Fitting a nanobody to a bacterial TfoX N-terminal domain

A phenylalanine on a loop is the most distinctive residue of this site on a bacterial TfoX N-terminal domain-containing protein. Around it lie other aromatic and aliphatic side chains, several arginines and a proline-rich stretch. The binder is a nanobody, and every structure and binding effect described here is inferred by computation, not measured.

Target sequence: MPLDADLMAILLDAADGLRLVEKKRMFGFEALWGDGRIFALVWQGRISLRLPDPAAAAELAGLPGAAALTIAEGKTPQSGQRWINVPESFHDDPHQLRRWVVRAYDLALLQPLPPRRKRRTRRA

Starting nanobody: QVQLQESGGGLVQAGGSLRLSCAASGRIDDDYVFGWYRQAPGKEREFVATIYLGVITEYADSVKGRFTISRDNAKNTVYLQMNSLKPEDTAVYYCAAGFITGLRAGTDPSSYDYWGQGTQVTVSS

Structure prediction before any mutation:
């Protein structure tokens, strides 16, 4: 619990200066959103980044200590998994963490905004 | 537009197992969140399980250790494996889907935009 809060602070520092970044609490984790697109999260003592570009995902996943985000110990990651846990060494390497956080943010901005939420709130 | 269709419900004896399936139509990726909810007659719809990001799962306390949610992206299908069933698990089970960007905190059903028609599960003593 305190460890995840410390990691979120590190992640927020790495995202410093990026436009329209919001932290939101999900069902069992906290995540960062850039202009309505999720791009980073903290879960179970790890920082994970969304990398929808397969080359970027493979590059990060190939680093020692990185791993695809998994739902259970010992389970094989799903095919096409785009969420990659950064190596834990990144927690003490702010320049390396920021390079990847910015990359995930940039990739997220290439995604279209989903229309659902805004349409529902305007109805009232 | 996503349409959801549940299947696999039925009558089963206490202690038995069922696997519910939720077939999704339309384009689905790991940015969708899927959930299972259930509703017994005269009761509020109750959270059962959710899977988001293709990997992260949450369960209601009453089903932890007995139920498992999973997703097969190739078949656009979400499953609920239900083991060690009890009579109190009797309900209509609903599959739900939403975009992760639309989620509110918690397990609030208002977080989901798409719902199936439901499949009846009946657990006899």
């Amino acid at each position: 619990m305190p460890l995840d809060a410390d990691l979120m602070a590190i992640l927020l520092d790495a995202a410093d200066g990026l436009r329209l970044v919001e932290k939101k609490r999900m069902f069992g984790f906290e995540a960062l959103w850039g202009d309505g697109r999720i791009f980073a999260l903290v879960w179970q003592g790890r920082i994970s980044l969304r990398l929808p570009d397969p080359a970027a995902a493979a590059e990060l996943a190939g680093l020692p200590g990185a791993a695809a985000l998994t739902i259970a110990e010992g389970k094989t990651p799903q095919s096409g998994q785009r969420w990659i846990n950064v190596p834990e060494s990144f927690h003490d390497d702010p320049h390396q963490l920021r390079r990847w956080v910015v990359r995930a943010y940039d990739l997220a901005l290439l995604q279209p905004l989903p229309p659902r939420r805004k349409r529902r709130t305007r109805r009232a | 537009q996503v349409q959801l269709q549940e299947s696999g419900g039925g009558l089963v004896q206490a202690g038995g197992s069922l696997r519910l399936s939720c077939a999704a139509s339309g384009r689905i990726d790991d940015d969708y969140v899927f959930g299972w909810y259930r509703q017994a007659p005269g009761k509020e719809r109750e959270f059962v399980a959710t899977i988001y990001l293709g990997v992260i799962t949450e369960y209601a306390d009453s089903v932890k250790g007995r139920f498992t949610i999973s997703r097969d992206n190739a078949k656009n299908t979400v499953y609920l494996q239900m083991n060690s069933l009890k009579p109190e698990d009797t309900a209509v089970y609903y599959c739900a889907a939403g975009f992760i960007t639309g989620l509110r905190a918690g397990t609030d059903p208002s977080s989901y935009d798409y719902w199936g028609q439901g499949t009846q599960v009946t657990v006899s003593s």

Numbering runs sequentially along each chain, without an antibody scheme. The loop phenylalanine is target Phe27, and at the start it lies against Thr50, Tyr52 and Glu58 of the binder's second recognition loop, CDR2. In CDR1, Asp30 and Asp31 form salt bridges with target Arg82 and Arg50, respectively, while CDR3 reaches target Met26, Trp33, Ile38 and Pro114. Each trial makes replacements in the parent sequence, meaning the best design so far, and is compared with it.

Trial 1. Is predicted binding lost with I56Y+I100W?

Result: Yes, it declines. In the parent sequence, binder Ile56 rests against target Phe29, Trp43 and Leu69, and binder Ile100 against target Met26, Trp33 and Ile38. The variant cannot be placed reliably. The larger rings may fit poorly, but their effects cannot be separated, and neither is kept.

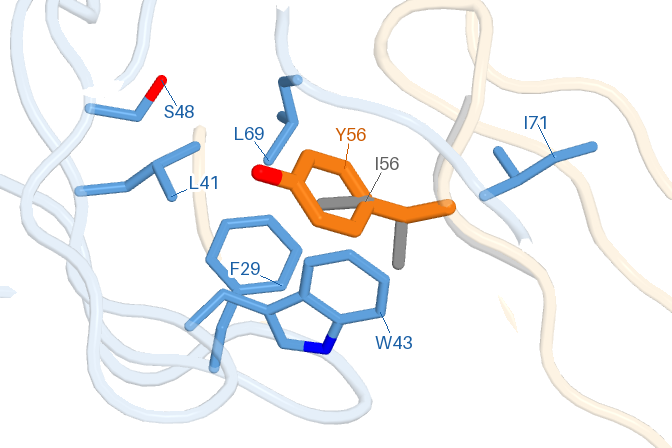
I56Y is overlaid on the parent's pose near target Phe29, Trp43 and Leu69, with the old side chain gray, the new one orange and target residues blue. The close-ups each come from a single predicted structure, whose polar contacts are dashed; the discussion ignores those that don't recur across predictions.

Trial 2. Is D29S+Y52F expected to be affinity-enhancing or affinity-reducing?

Result: Expected to be enhancing. Binder position 29 makes no stable contact before or after. Binder Phe52 keeps the tyrosine's contacts with target Phe27 and Phe29, and the pose shifts, bringing binder Val33 onto target Phe27 and binder Val55 onto target Trp43. Shedding a hydroxyl may suit this nonpolar patch, although D29S could also contribute. Both replacements enter the parent sequence.

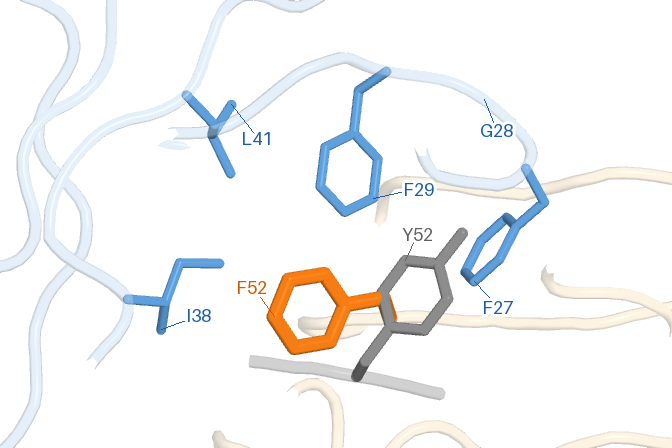
Y52F is shown with target Phe27, Phe29, Ile38 and Leu41.

Trial 3. Is predicted binding preserved, improved, or reduced following F52Y+L53I+I56L?

Result: Greatly reduced. Binder Phe52, Leu53 and Ile56 together cover target Phe27, Phe29, Trp43, Leu69 and Trp83. Restoring the hydroxyl while changing the branching of two side chains may spoil a close fit, but there is no dependable pose to confirm this. The parent sequence stays.

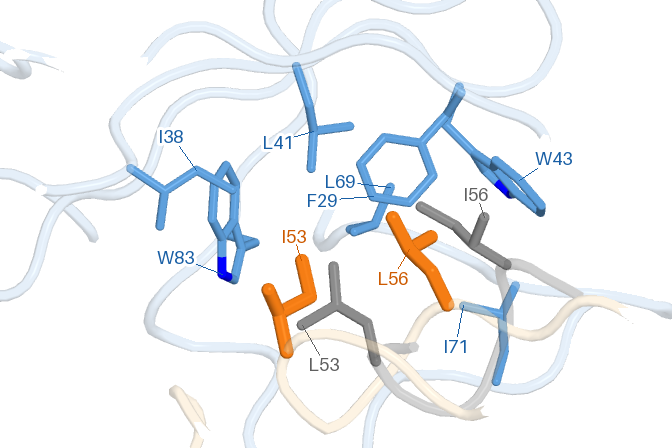
I56L and L53I appear among target Phe29, Trp43, Leu69 and Trp83.

Trial 4. What is the verdict on I56L+T101P: tighter, looser, or the same binding?

Result: Much looser, by prediction. Binder Ile56 normally meets target Phe27, Phe29 and Trp43, and binder Thr101 meets target Trp33. The new contacts are uncertain. Proline restricts the backbone and removes an amide hydrogen, which could disturb CDR3, but I56L is also suspect because it appears in the previous setback. Both are dropped.

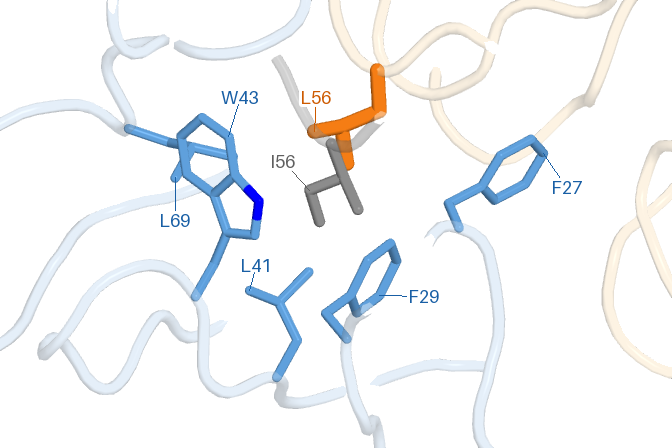
I56L is shown beside target Phe27, Phe29 and Trp43.

Trial 5. What does D31L+V55T+G106K do to binding?

Result: It weakens predicted binding. The replacements remove binder Asp31's charge pairing with target Arg50, add a hydroxyl where binder Val55 meets target Trp43, Leu69, Thr70 and Ile71, and put lysine where binder Gly106 grazes target Phe27. Any of these could be costly, and the variant settles into no clear pose. It is set aside.

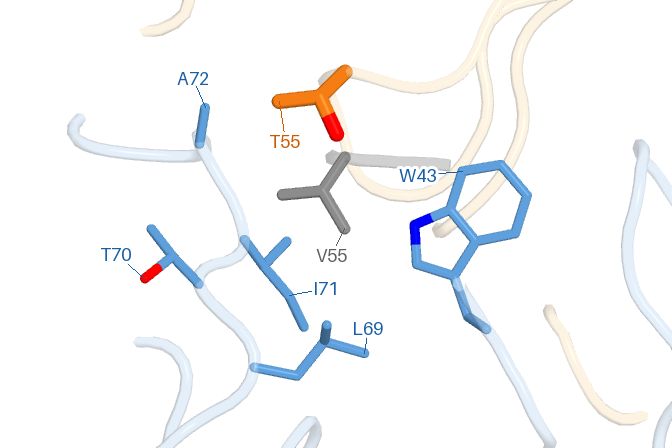
V55T is drawn with target Trp43, Leu69, Thr70 and Ile71.

Trial 6. Is predicted binding lost with D31L+I56W?

Result: No, it is preserved. Binder Leu31 lies against target Arg50, and binder Asp30 takes over the salt bridge as the pose shifts. Binder Trp56 keeps its position's aromatic partners and adds target Leu41, Leu69 and Ile71, but binder Val55 loses target Trp43, Leu69 and Thr70. Gains and losses seem to cancel, and the parent sequence is unchanged.

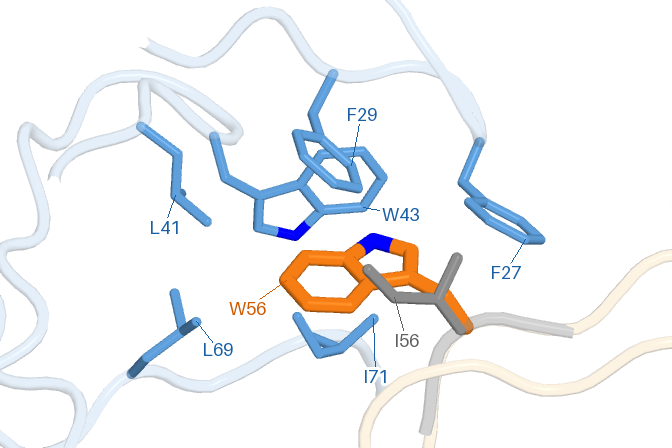
I56W is shown near target Phe27, Phe29, Trp43 and Leu69, with the old binder laid onto the new pose.

Trial 7. Is I56F+F99D expected to be affinity-enhancing or affinity-reducing?

Result: Expected to be neither. Binder Phe56 meets the same target rings as isoleucine does. Binder Asp99 gives up the phenylalanine's packing against target Pro114 and Pro115, and binder Thr101 leaves target Trp33. Either these contacts matter little or the new ring compensates. Neither replacement is carried forward.

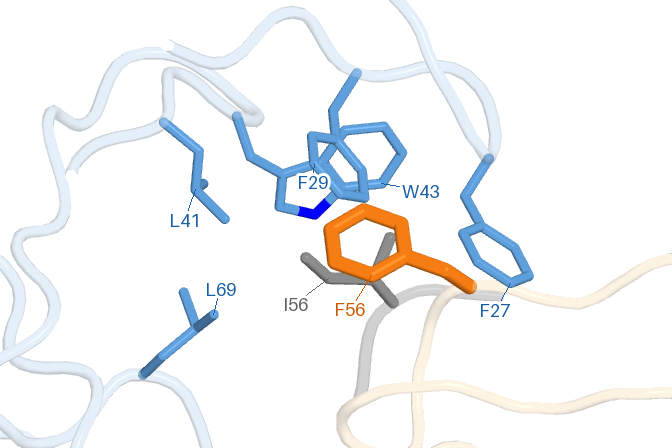
I56F appears with target Phe27, Phe29 and Trp43.

Trial 8. Is predicted binding preserved, improved, or reduced following D30S+F99L?

Result: Preserved. Binder position 30 trades a faint contact with target Gln81 for one with Ser79. Binder Leu99 only brushes target Pro115, where phenylalanine lies against both prolines, and binder Thr101 again leaves target Trp33. These contacts appear to contribute little. The parent sequence stays.

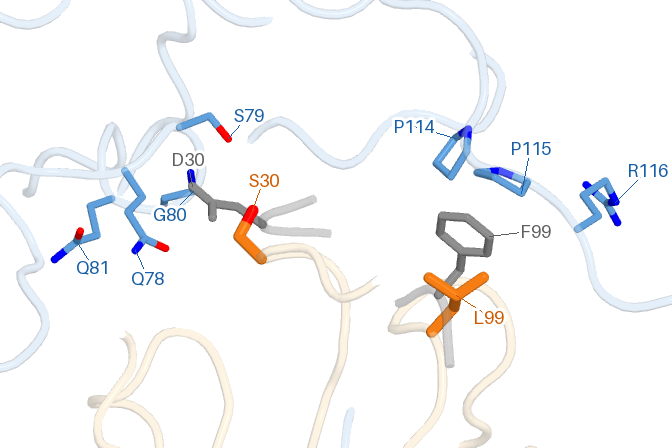
D30S and F99L are shown with target Ser79, Gln81, Pro114 and Pro115.

Trial 9. What is the verdict on D31Y+L53V+G106L: tighter, looser, or the same binding?

Result: Looser, as modelled. Tyrosine cannot reproduce binder Asp31's salt bridge to target Arg50, valine shortens the side chain facing target Leu69 and Trp83, and leucine adds bulk near target Phe27. Without a trustworthy pose the cause remains open, and all three are discarded.

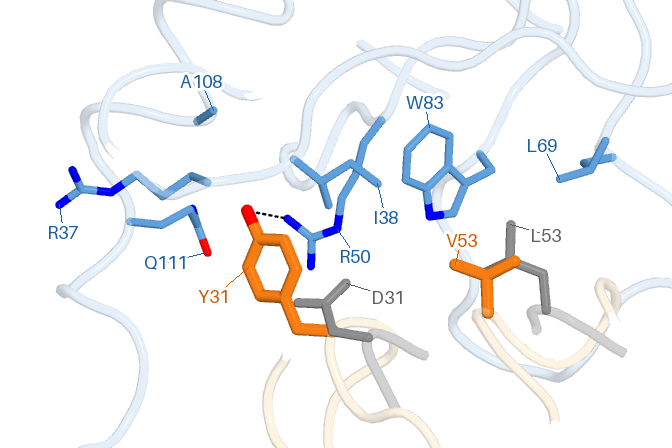
D31Y and L53V are drawn with target Arg50, Leu69 and Trp83.

Trial 10. What does E58I+F99M do to binding?

Result: It weakens computed binding. Binder Glu58 lies against target Phe27, and binder Phe99 against target Pro114 and Pro115; where their replacements sit is unresolved. Since position 99 tolerates other changes, E58I is the likelier cause, though it is not tested alone. The parent sequence is retained.

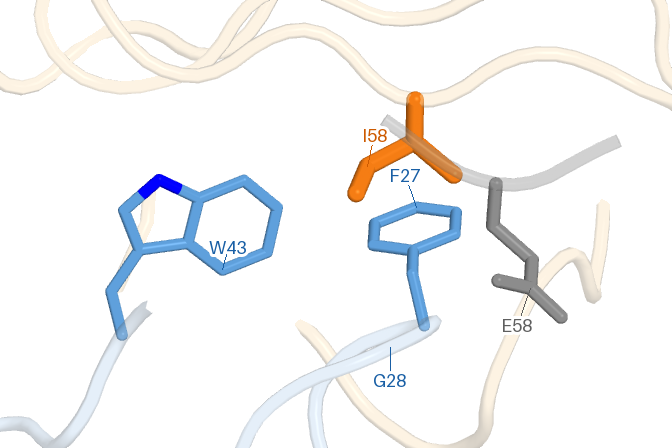
E58I is shown near target Phe27, Gly28 and Trp43.

Trial 11. Is predicted binding lost with D30R+V55I?

Result: No, it is preserved. Where aspartate only skims target Gln81, binder Arg30 hydrogen-bonds to target Gln78 and the backbone of Ser79. Binder Ile55 keeps valine's partners, while binder Ile100 loses target Met26. The new hydrogen bonds bring no net gain, perhaps because water competes for the same groups. The variant is not adopted.

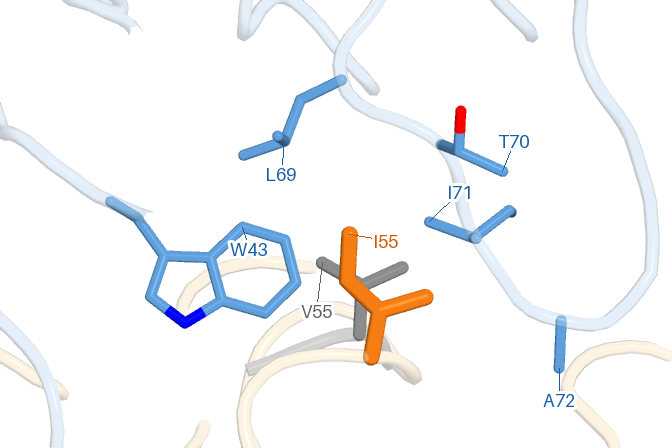
V55I appears beside target Trp43, Leu69, Thr70 and Ile71.

Trial 12. Is F52I+V55D expected to be affinity-enhancing or affinity-reducing?

Result: Expected to be strongly reducing. The binder loses the ring that meets target Phe27 and Phe29, and gains a charge at the position facing target Trp43, Leu69 and Ile71. Lost aromatic packing and the cost of burying a carboxylate are both plausible causes, though no reliable complex emerges. Neither replacement is kept.

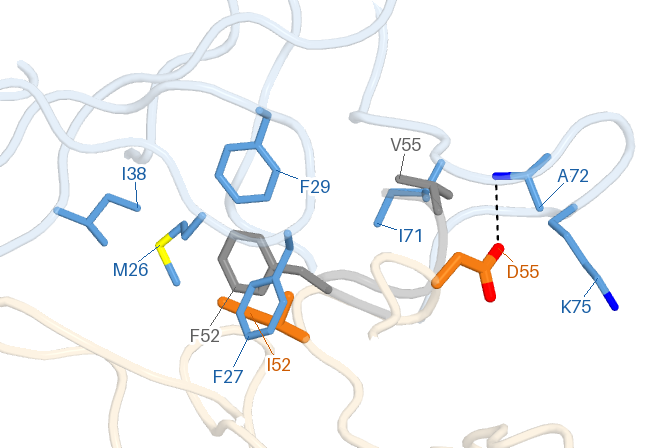
V55D and F52I are shown with target Phe27, Phe29, Ile71 and Ala72.

Trial 13. Is predicted binding preserved, improved, or reduced following D30S+F99L+T101V?

Result: Preserved. Binder Ser30 and Leu99 again make only glancing contacts. Binder position 101 moves from target Trp33 to Pro114, and binder Ser110 and Asp113 reach target Arg117. Comparison with trial 8 suggests that T101V adds little in this setting. The parent sequence stays.

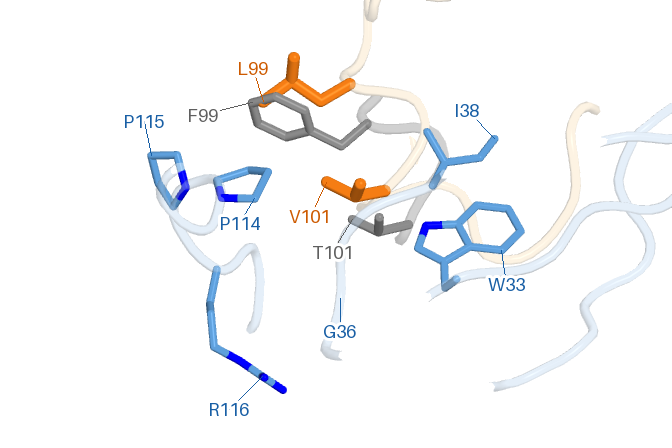
T101V and F99L are drawn with target Trp33, Pro114 and Pro115.

Trial 14. What is the verdict on V33L+F52P+L53I: tighter, looser, or the same binding?

Result: Looser, by prediction. Binder Val33 and Phe52 both contact target Phe27, and binder Leu53 meets target Leu69 and Trp83. The variant's placement is uncertain. Exchanging an aromatic ring for proline could disrupt both packing and CDR2 shape, but the aliphatic replacements may share the blame. All are dropped.

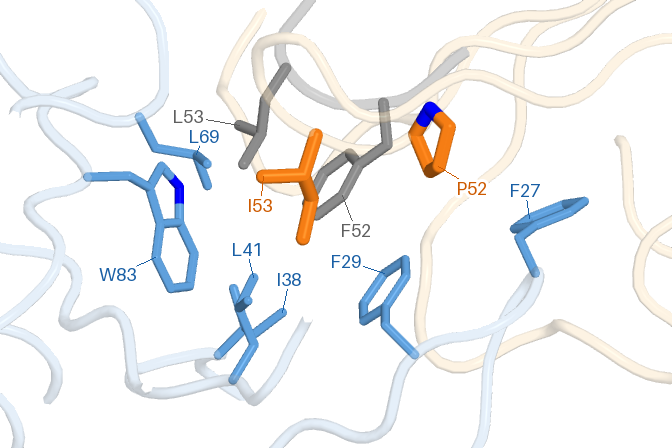
L53I and F52P appear among target Phe27, Phe29, Leu69 and Trp83.

Trial 15. What does G98A+T101V do to binding?

Result: It strengthens predicted binding. In a shifted pose, binder position 101 leaves target Trp33 to lie against Arg37 and form a backbone-to-backbone hydrogen bond with target Ile38. Binder Phe52 gains target Trp83, while binder Val55 and Ile100 lose some packing. Binder position 98 has no lasting contact either way, but alanine is less flexible than glycine and may shape CDR3, which could explain the difference from trial 13. Both replacements join the parent sequence.

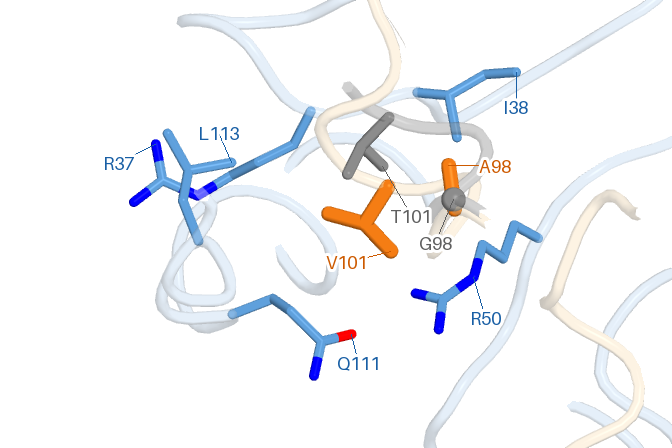
T101V and G98A are shown near target Arg37, Ile38 and Gln111, with the old binder laid onto the new pose.

Trial 16. Is predicted binding lost with D30T+T50Y?

Result: Yes, it declines sharply. Binder position 30 still just brushes target Gly80 and Gln81. Binder Tyr50 keeps threonine's contact with target Phe27 and adds a hydrogen bond to its backbone, but binder Phe52 loses target Phe29. Given the tolerance at position 30, crowding by the tyrosine is the likelier cause, although the contacts hardly explain so large a drop. The pair is rejected.

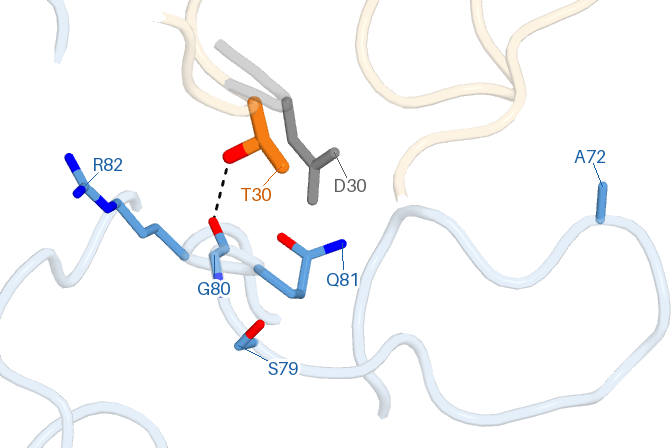
D30T is drawn beside target Gly80, Gln81 and Arg82.

Trial 17. Is I56F+L103F+G106P expected to be affinity-enhancing or affinity-reducing?

Result: Expected to be enhancing. Binder Phe56 keeps target Phe29 and Trp43 and adds Phe27 and Leu69. Binder Phe103 and Pro106 each meet target Met26 and Phe27, where leucine contacts only Met26 and glycine merely grazes it. Binder Glu58 gains a hydrogen bond to the target Phe27 backbone, while binder Leu53 and Phe99 lose some packing. Enclosing target Phe27 more fully probably helps, but the credit belongs to the group, which enters the parent sequence.

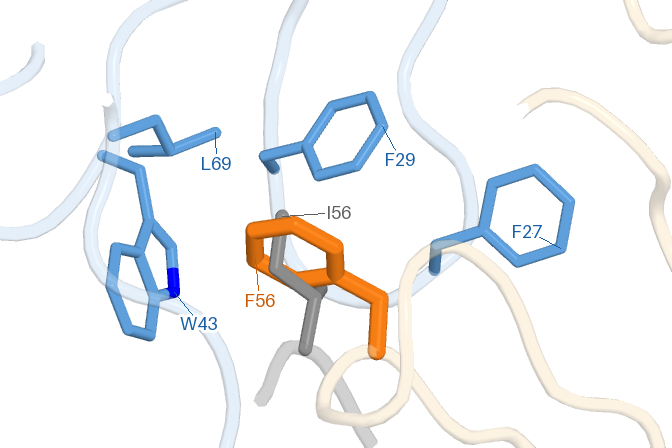
I56F is shown with target Phe27, Phe29, Trp43 and Leu69.

Trial 18. Is predicted binding preserved, improved, or reduced following D31L+F56R+R104K?

Result: Greatly reduced. Leucine cannot supply binder Asp31's salt bridge to target Arg50 or its hydrogen bond to target Trp83. F56R puts a charge at the position facing the target's aromatic cluster, while R104K alters a residue only loosely touching target Lys24 and Met26. No convincing pose results. F56R is the leading suspect, since D31L is tolerated in trial 6. The parent sequence stands.

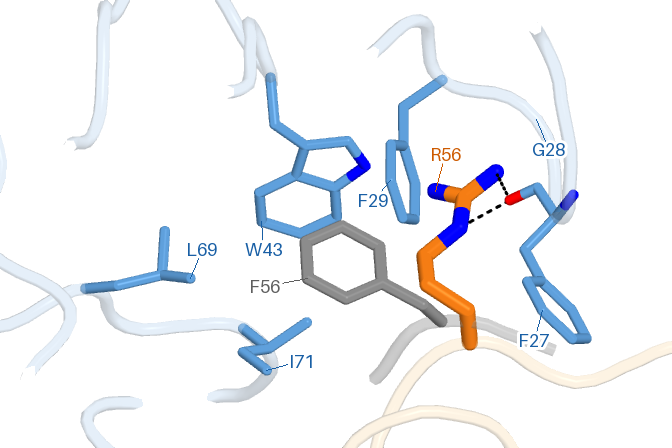
F56R appears among target Phe27, Phe29, Trp43 and Leu69.

The best design overall comes from trial 17 and carries D29S+Y52F+I56F+G98A+T101V+L103F+G106P. Its predicted binding is far better than the starting nanobody's, and its interface is modelled with moderate confidence.

Final sequence: QVQLQESGGGLVQAGGSLRLSCAASGRISDDYVFGWYRQAPGKEREFVATIFLGVFTEYADSVKGRFTISRDNAKNTVYLQMNSLKPEDTAVYYCAAAFIVGFRAPTDPSSYDYWGQGTQVTVSS

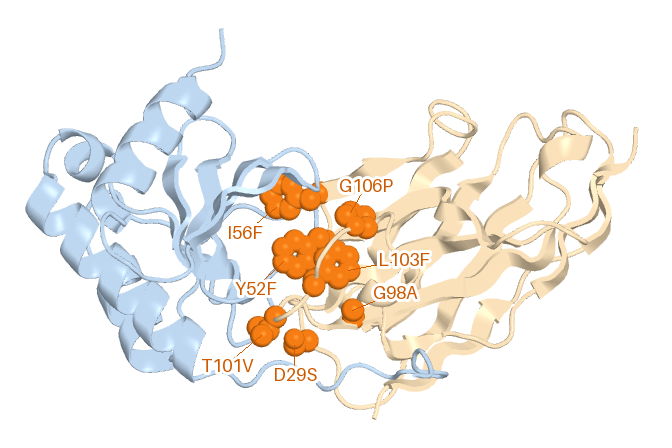
The whole final complex shows the target in pale blue, the binder in pale orange and the side chains that differ from the start as orange spheres.

The predictions favor a binder that surrounds target Phe27 and its neighbors Met26, Phe29 and Trp43 with well-fitted nonpolar side chains. On the binder, that means phenylalanine at 52, 56 and 103, proline at 106 and compact Val33 and Thr50, with Glu58 bonding to the target backbone. Binder Leu53 covers target Trp83, valine or isoleucine at 55 meets target Ile71, and binder Ile100 covers target Trp33 and Ile38.

Around this core, the favored design pairs binder Asp31 with target Arg50. It also combines Ala98 with Val101 in CDR3, where Val101 ends up against target Gln111 and binder Gly102 makes a backbone hydrogen bond to target Gly36. Binder positions 30 and 99 appear permissive.

The predictions disfavor variants with a charge at binder 55 or 56, no aromatic ring at 52, tyrosine at 50 or isoleucine at 58. Even the modest replacements L53I, L53V and I56L occur only in poorer variants, suggesting that shape matters as well as hydrophobicity. Each of these comes bundled with other replacements, so treat it as a likely liability whose individual cost is unknown.